# Recognition of a Uma2 family endonuclease by a nanobody

Target, the Uma2 family endonuclease of Chryseolinea soli: MLLPDLMVIAKANRTIIKEDAIHGRPDMIIEIFSPRESFHEARKRVLYQRFQIPEYHMVSPKTKETVSFILKDGKYTMSAYAHGKLHSAFLGNHTFEF

Starting nanobody, numbered sequentially like the target: QVQLQESGGGLVQPGGSLTLSCAASGYTSRLYLMGWFRQAPGKENEGVAAIRVFGSGTTYADSVKGRFTISRDNAKDTVYLRMNSLKPEDTAIYYCASSNTDDFDPEEMDYWGQGTQVTVSS

Folding the sequences together gives this model.
Amino acid sequence: MLLPDLMVIAKANRTIIKEDAIHGRPDMIIEIFSPRESFHEARKRVLYQRFQIPEYHMVSPKTKETVSFILKDGKYTMSAYAHGKLHSAFLGNHTFEF
Amino acid sequence: QVQLQESGGGLVQPGGSLTLSCAASGYTSRLYLMGWFRQAPGKENEGVAAIRVFGSGTTYADSVKGRFTISRDNAKDTVYLRMNSLKPEDTAIYYCASSNTDDFDPEEMDYWGQGTQVTVSS
Repeated sequence: MLLPDLMVIAKANRTIIKEDAIHGRPDMIIEIFSPRESFHEARKRVLYQRFQIPEYHMVSPKTKETVSFILKDGKYTMSAYAHGKLHSAFLGNHTFEF
Repeated sequence: QVQLQESGGGLVQPGGSLTLSCAASGYTSRLYLMGWFRQAPGKENEGVAAIRVFGSGTTYADSVKGRFTISRDNAKDTVYLRMNSLKPEDTAIYYCASSNTDDFDPEEMDYWGQGTQVTVSS
């Protein structure tokens, strides 16, 4: 199983946090894309869609590009594409700058 | 909304090369997946090549691998298809298409261009 670079779990969903691992689906995942790991990052998008993670962000540290996905009818649909910014609906429609 | 405009089609001899361009414009001009489909006379629409805004890279039909290269300039919202070693069977109308999902399927594309003719003939 691939471990995400960052995951966010709401308090209402905290029961999935166990001693040994996360047993369930996080509310949001962020993966930092490395050019040398592009194959693994592509596989992660398919995996997280299969697990129905509600919000998923891909971040390129080289270009500062961010691609954000939300689930629509079980499919990831790009909800935002940005540079130096990350917009999260799960976190109250807040935009993080970096 | 989003408009896709192809260019670069034409007549070329077998073994020749062409580069197609597809410029996206409109209210939201950047899309996750952009690519090319083609339809030859008497044949179904087939996927040729696709490219993501970044990440998972490119997809090619087996019939064009090693001969065609797709690339993308996100600053210009433009996708290119470099076609080398062209064959008569590459003759078709080439359509640019785009989607906010990762499904490279004619039924799943959100926007379509008008098409550009590529003819490979002696």

All structures and outcomes described here were predicted by computation, and none was measured.

## CDR1 and CDR2

In the variant combining Arg30 to Leu and Gly55 to Ala, predicted recognition of the target was far poorer than in the starting design. Binder Arg30 had only grazed target Met78, and binder Gly55 target Ser38. The variant yielded no reliable model of the complex, and these slight contacts did not explain the loss.

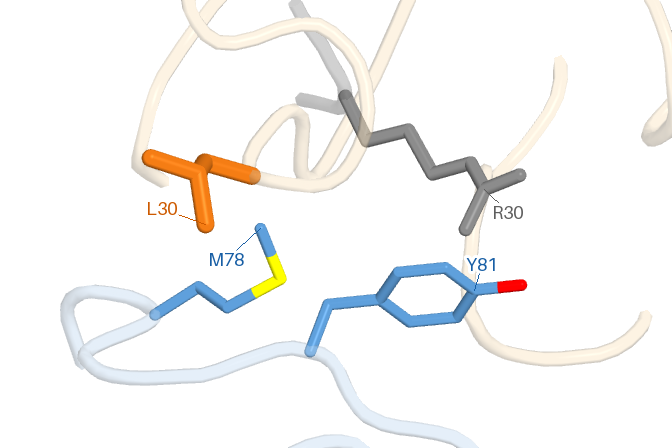
Arg30 to Leu laid onto the earlier pose near target Met78 and Tyr81, with the old side chain gray, the new one orange and the target's residues blue. Dashes in these pictures mark polar contacts in a single prediction; a bond that most other predictions lack is treated as absent in the text.

Phe54 to Leu with Ser56 to Phe was predicted to be roughly affinity-preserving. In CDR2, the smaller Leu54 kept target Phe33, Met58, Glu65 and Val67 but lost Val59 and Ser60. Binder Phe56 traded serine's contact with target Ala42 for Glu41, Arg45, Met58, Val67 and Phe69. The added ring may have compensated for the removed one. Neither substitution was retained.

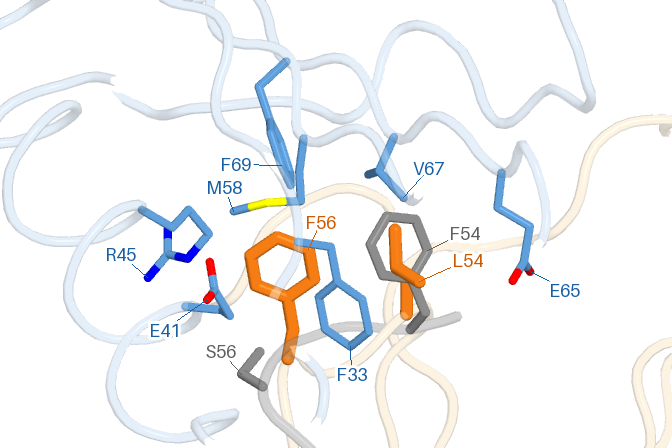
Phe54 to Leu and Ser56 to Phe, with target Phe33, Arg45, Met58 and Val67.

Tyr32 to Phe with Gly55 to Met was computed to underperform the starting design by a wide margin. In CDR1, Tyr32 had hydrogen-bonded to target Arg45 and lain against Val67, Phe69 and Met78. Phenylalanine lacks the hydroxyl for such a bond, but with no dependable pose, its effect could not be separated from that of the methionine.

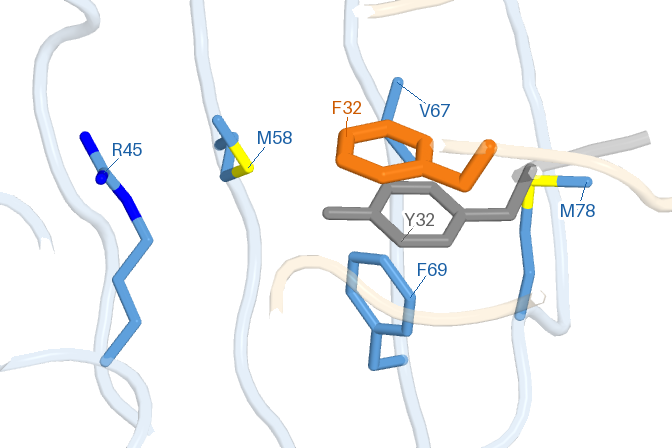
Tyr32 to Phe, with target Arg45, Val67, Phe69 and Met78.

Introduced together, Val53 to Gly and Gly55 to Leu were a predicted setback for binding. Binder Val53 had rested on target Tyr81, and the variant could not be placed with confidence. Glycine removes a nonpolar side chain and loosens the backbone, either of which might have unsettled CDR2.

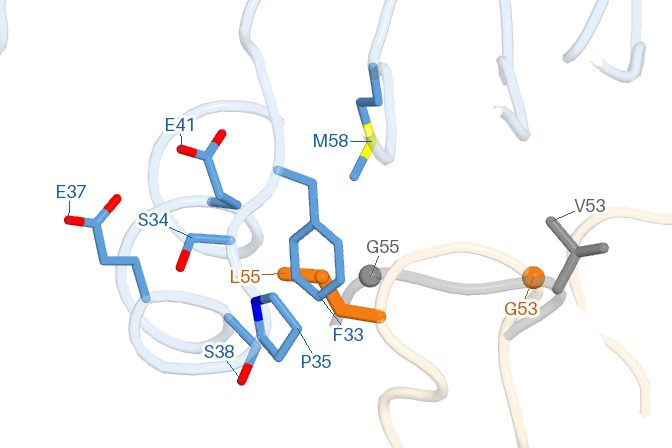
Gly55 to Leu and Val53 to Gly laid onto the earlier pose, with target Phe33, Ser38 and Glu41.

## The acidic residues of CDR3

With Asp102 to Leu and Asp103 to Val, modelled recognition was much poorer. The binder's two aspartates had formed salt bridges with target Arg45 and Lys75, respectively. No convincing complex emerged, plausibly because hydrocarbon side chains could offer these positive groups neither an opposite charge nor a hydrogen bond.

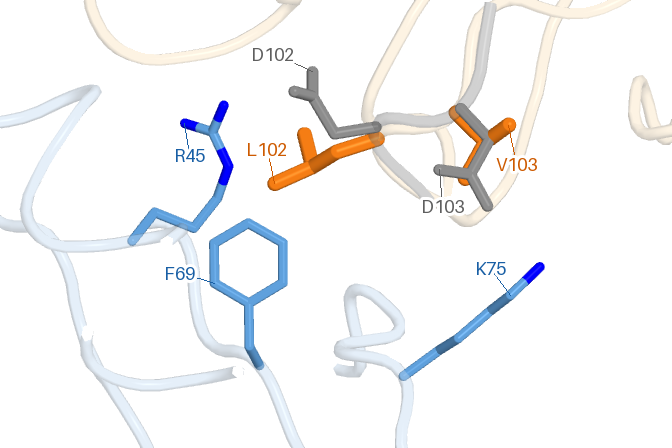
Asp102 to Leu and Asp103 to Val laid onto the earlier pose, with target Arg45, Phe69 and Lys75.

## The aromatic side chains and their neighbours

The variant carrying Arg30 to Lys and Ser56 to Gly was predicted to be affinity-enhancing. Binder Lys30 brushed target Ser79 as well as Met78, Gly56 gave up serine's contact with target Ala42, and binder Thr101 settled against target Thr77. These small changes did not clearly explain the gain, although glycine may have eased the turn of CDR2. This became the best design so far.

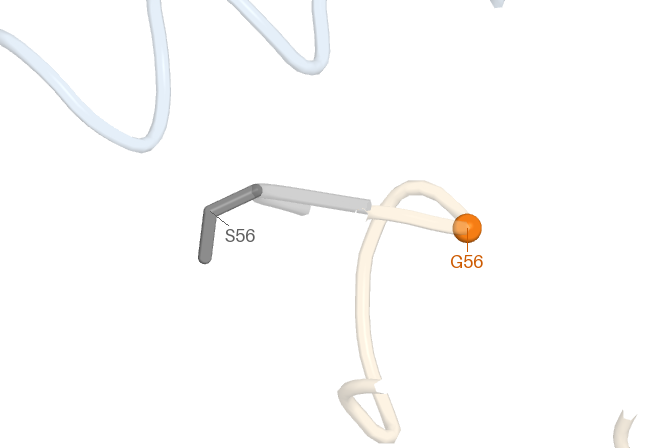
Ser56 to Gly, with the old binder laid onto the new pose and no target residue close enough to draw.

Arg52 to Thr with Phe54 to Met underperformed that design in the predictions. Binder Thr52 hydrogen-bonded to target Glu41 and removed a positive charge from beside target Arg45, both apparently helpful changes. Binder Met54, however, lost the ring's contacts with target Phe33, Val59 and Glu65. The reduced packing may have outweighed the improved polar pairing.

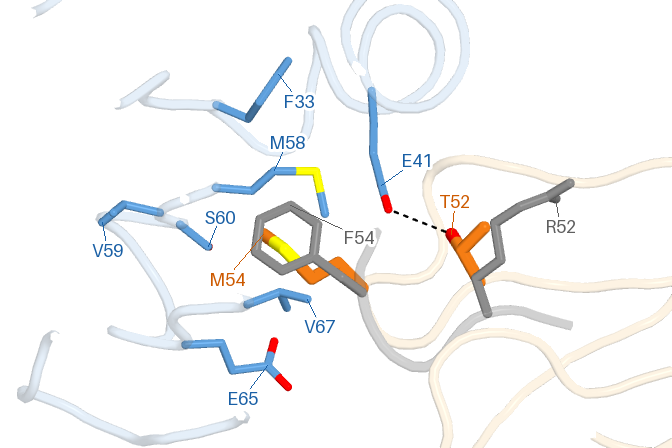
Phe54 to Met and Arg52 to Thr, with target Phe33, Glu41, Val59 and Glu65.

Leu31 to Arg with Tyr32 to Trp was a computed improvement for binding. Binder residue 31 remained barely in reach of target Met78. Trp32 gave up tyrosine's hydrogen bonds to target Glu41 and Arg45 but lay against both residues, adding Met58 while keeping Val67, Phe69 and Met78. The broader indole probably covered this mixed surface more fully. Binder Lys30 also gained packing with target Tyr81, and binder Asn100 with target Met78. Both substitutions were carried forward.

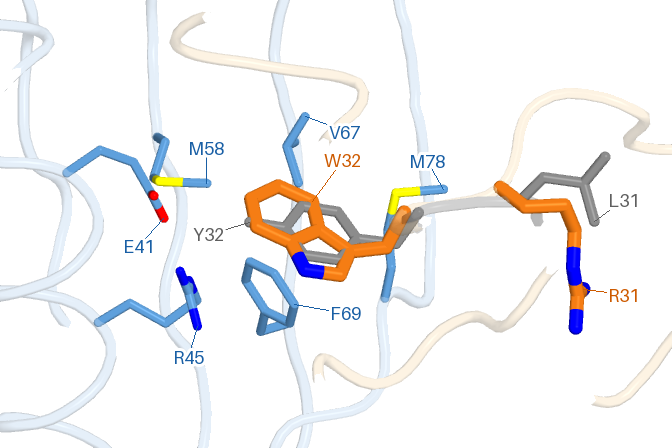
Tyr32 to Trp and Leu31 to Arg, with target Glu41, Arg45, Met58, Val67, Phe69 and Met78.

## CDR2 between target Phe33 and Tyr81

In the variant with Arg31 to Phe and Gly55 to Leu, predicted recognition was better than in the best design so far. Binder Phe31 scarcely met target Met78, like its predecessor, whereas Leu55 packed against target Phe33, Ser38 and Glu41, where glycine had offered almost nothing. This added packing was the likelier cause. Leu55 had earlier appeared in a poorer variant that lacked Val53 and Trp32, so any benefit seemed to depend on its surroundings. This became the best design so far.

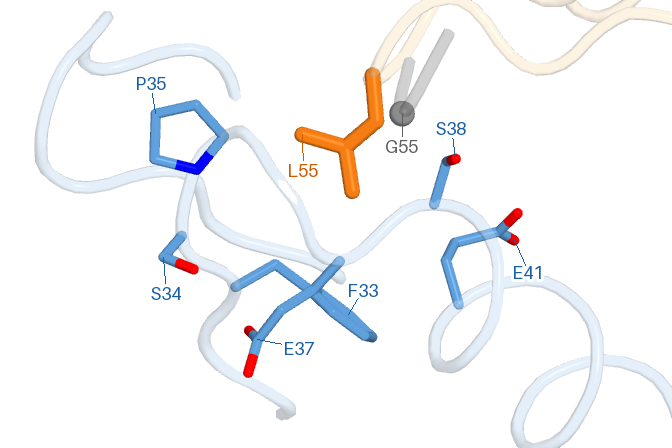
Gly55 to Leu, with target Phe33, Ser38 and Glu41.

Leu55 to Arg with Asn100 to His was predicted to be affinity-lowering. Binder Arg55 hydrogen-bonded to target Ser60 and the backbone of Phe33, but no longer packed against Phe33 or Glu41. In CDR3, His100 kept the backbone-to-backbone hydrogen bond with target Met78 but lost the packing there. The new polar bonds, which must compete with water, apparently did not repay the lost contact.

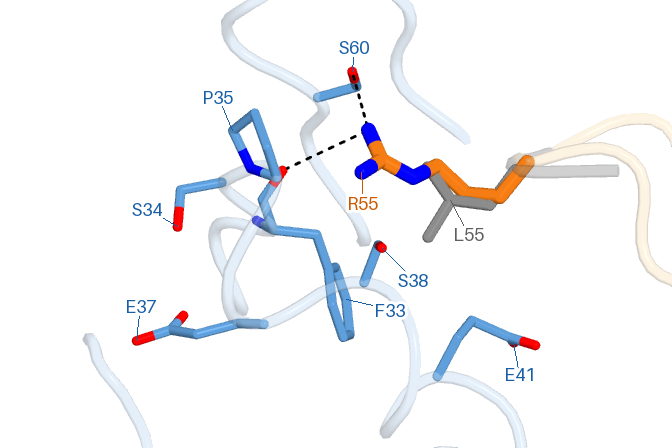
Leu55 to Arg, with target Phe33, Ser38, Glu41 and Ser60.

Val53 to Gly with Gly57 to Ala fell far behind the best design so far in predicted binding. Binder Gly53 lost target Tyr81, and Ala57 lost glycine's faint contact with target Ser38. The hydrogen bond from framework Asn74 to target Glu65 also disappeared. Both variants containing Gly53 had fared poorly, suggesting that valine supported the loop, though neither isolated it.

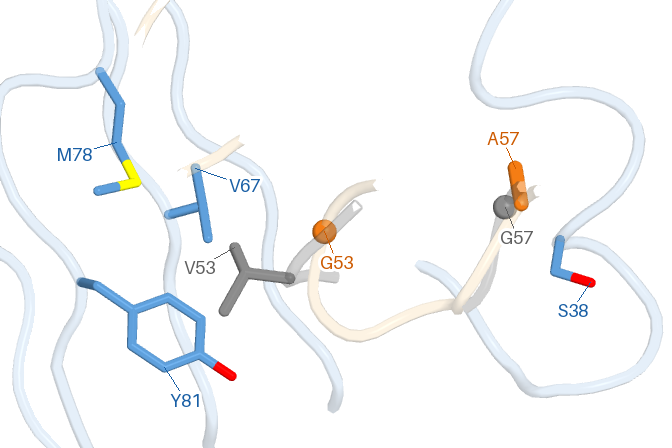
Val53 to Gly and Gly57 to Ala, with target Ser38, Val67 and Tyr81.

Val53 to Thr with Leu55 to Gly was a large setback for computed binding. Binder Thr53, similar in shape to valine but more polar, still rested on target Tyr81. Gly55 only skimmed the surface that leucine had covered, and binder Trp32 and Phe54 both lost target Glu41. This supported a role for Leu55, without excluding a cost from threonine.

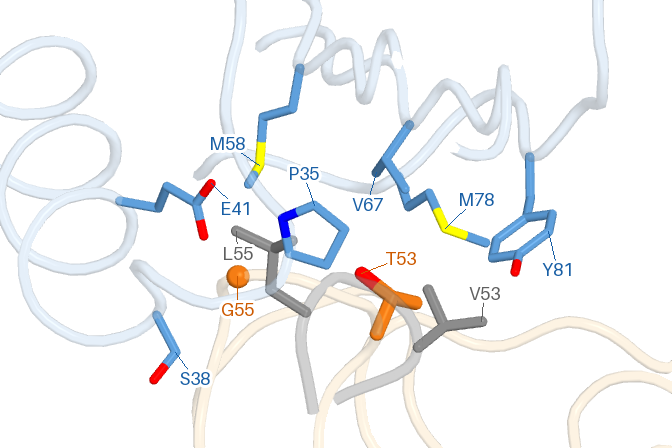
Leu55 to Gly and Val53 to Thr, with target Ser38, Glu41, Met58 and Tyr81.

## The surface around target Met58 and Val67

With Phe31 to Leu and Trp32 to Tyr, which restored two starting residues, predicted recognition was poorer. Binder residue 31 again hardly engaged target Met78. Tyr32 regained its hydrogen bond to target Arg45 but lost tryptophan's packing against Glu41, Arg45 and Met58. Broad coverage thus appeared more valuable here than the hydroxyl.

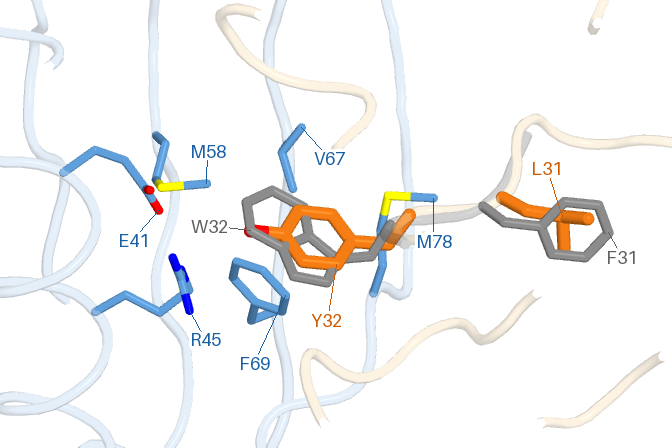
Trp32 to Tyr and Phe31 to Leu, with target Glu41, Arg45 and Met58.

Arg52 to Lys with Phe54 to Leu was predicted to be strongly affinity-lowering, and gave no trustworthy pose. Lysine retained the binder's positive charge at a position near target Arg45, while leucine removed a ring that had reached from target Phe33 to Val67. Leu54 had been tolerated alongside Phe56, but this variant had glycine there, which perhaps left nothing to compensate.

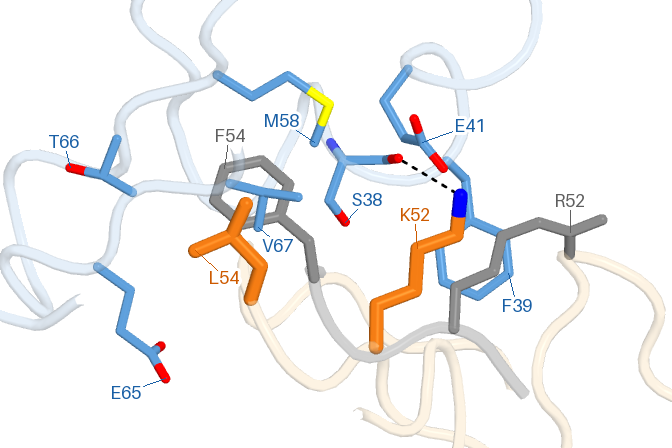
Phe54 to Leu and Arg52 to Lys, with target Glu41, Met58, Glu65 and Val67.

Phe31 to Tyr with Phe54 to Tyr greatly underperformed the best design so far in the modelling. Each substitution added only a hydroxyl, yet the binder found no well-defined placement. Since Phe31 had been peripheral and Phe54 closely surrounded by target residues, crowding or burial of the hydroxyl at position 54 was the more plausible explanation.

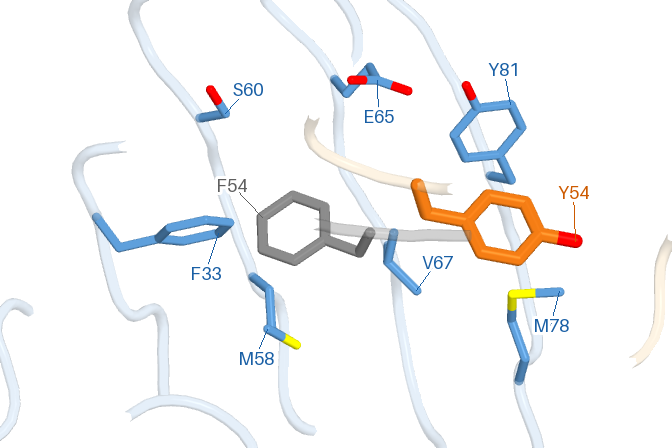
Phe54 to Tyr, with target Phe33, Met58, Ser60, Glu65 and Val67.

Phe54 to Leu with Glu108 to Gln was a major predicted setback for binding, leaving the pose uncertain. Besides shrinking the central CDR2 side chain, it neutralized the CDR3 glutamate that had formed a salt bridge with target Lys75. Either loss could have contributed.

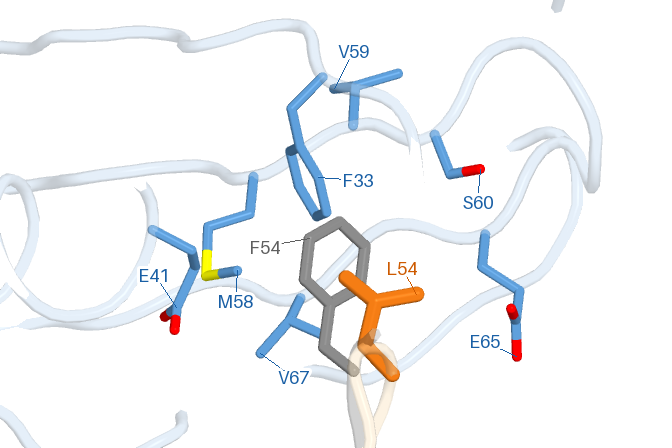
Phe54 to Leu, with target Phe33, Met58, Val59, Ser60 and Val67.

## The target loop at Pro35 and the strand at Met78

In the variant with Gly57 to Tyr and Asn100 to Asp, predicted recognition was far poorer. Binder Tyr57 hydrogen-bonded to the backbone of target Phe33 and packed against Phe33, Ser34, Pro35, Ser38 and Lys62. However, the nanobody shifted: Asp100 lost the backbone bond to target Met78, and binder Lys30 and Val53 left target Tyr81. The new contacts seemed to have come at the expense of established ones.

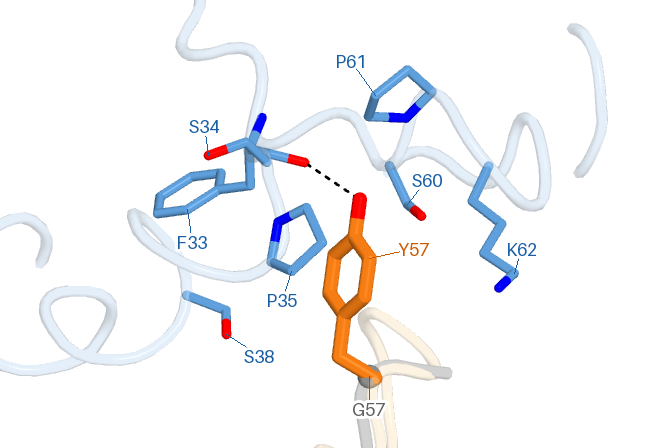
Gly57 to Tyr, with the old binder laid onto the new pose, beside target Phe33, Pro35, Ser38 and Lys62.

## The complete interface

The best design overall carried Arg30 to Lys, Leu31 to Phe, Tyr32 to Trp, Gly55 to Leu and Ser56 to Gly. It was predicted to bind far better than the starting nanobody, through a confidently modelled interface.

Its sequence: QVQLQESGGGLVQPGGSLTLSCAASGYTSKFWLMGWFRQAPGKENEGVAAIRVFLGGTTYADSVKGRFTISRDNAKDTVYLRMNSLKPEDTAIYYCASSNTDDFDPEEMDYWGQGTQVTVSS

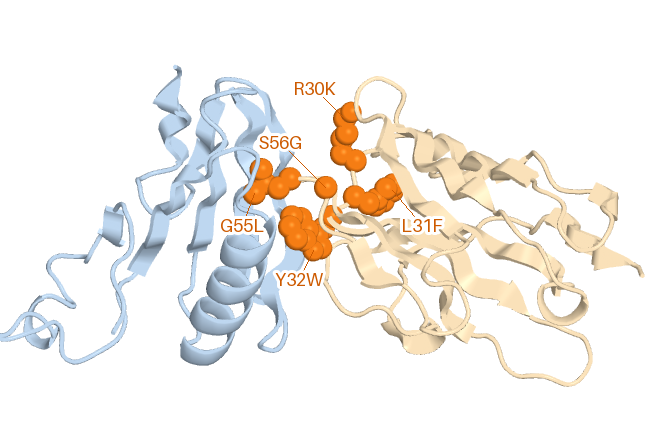
The whole final complex, with the target pale blue, the binder pale orange and the side chains that differ from the start as orange spheres.

The predictions favored two large nonpolar rings on the target's strands around Met58 and Val67: binder Trp32, extending to target Arg45, Phe69 and Met78, and binder Phe54, extending to target Phe33 and Ser60. Beside them, they favored binder Leu55 against target Phe33, Ser38 and Glu41, and binder Val53 and Lys30 against target Tyr81. Glycines suited binder positions 56 and 57, while position 31 made little direct contact.

On the polar side, the favored design placed acidic binder residues opposite basic target residues: Asp102 at Arg45, and Asp103 and Glu108 at Lys75. Binder Asn100 paired with the backbone of target Met78, and framework Asn74 hydrogen-bonded to target Glu65 and Tyr81.

Because substitutions came in pairs, individual preferences remained inferences. Within that limit, the predictions argued against removing the CDR3 charges, stripping the side chain from position 53, replacing Phe54 without compensating contact, and trading close packing for extra hydrogen bonds.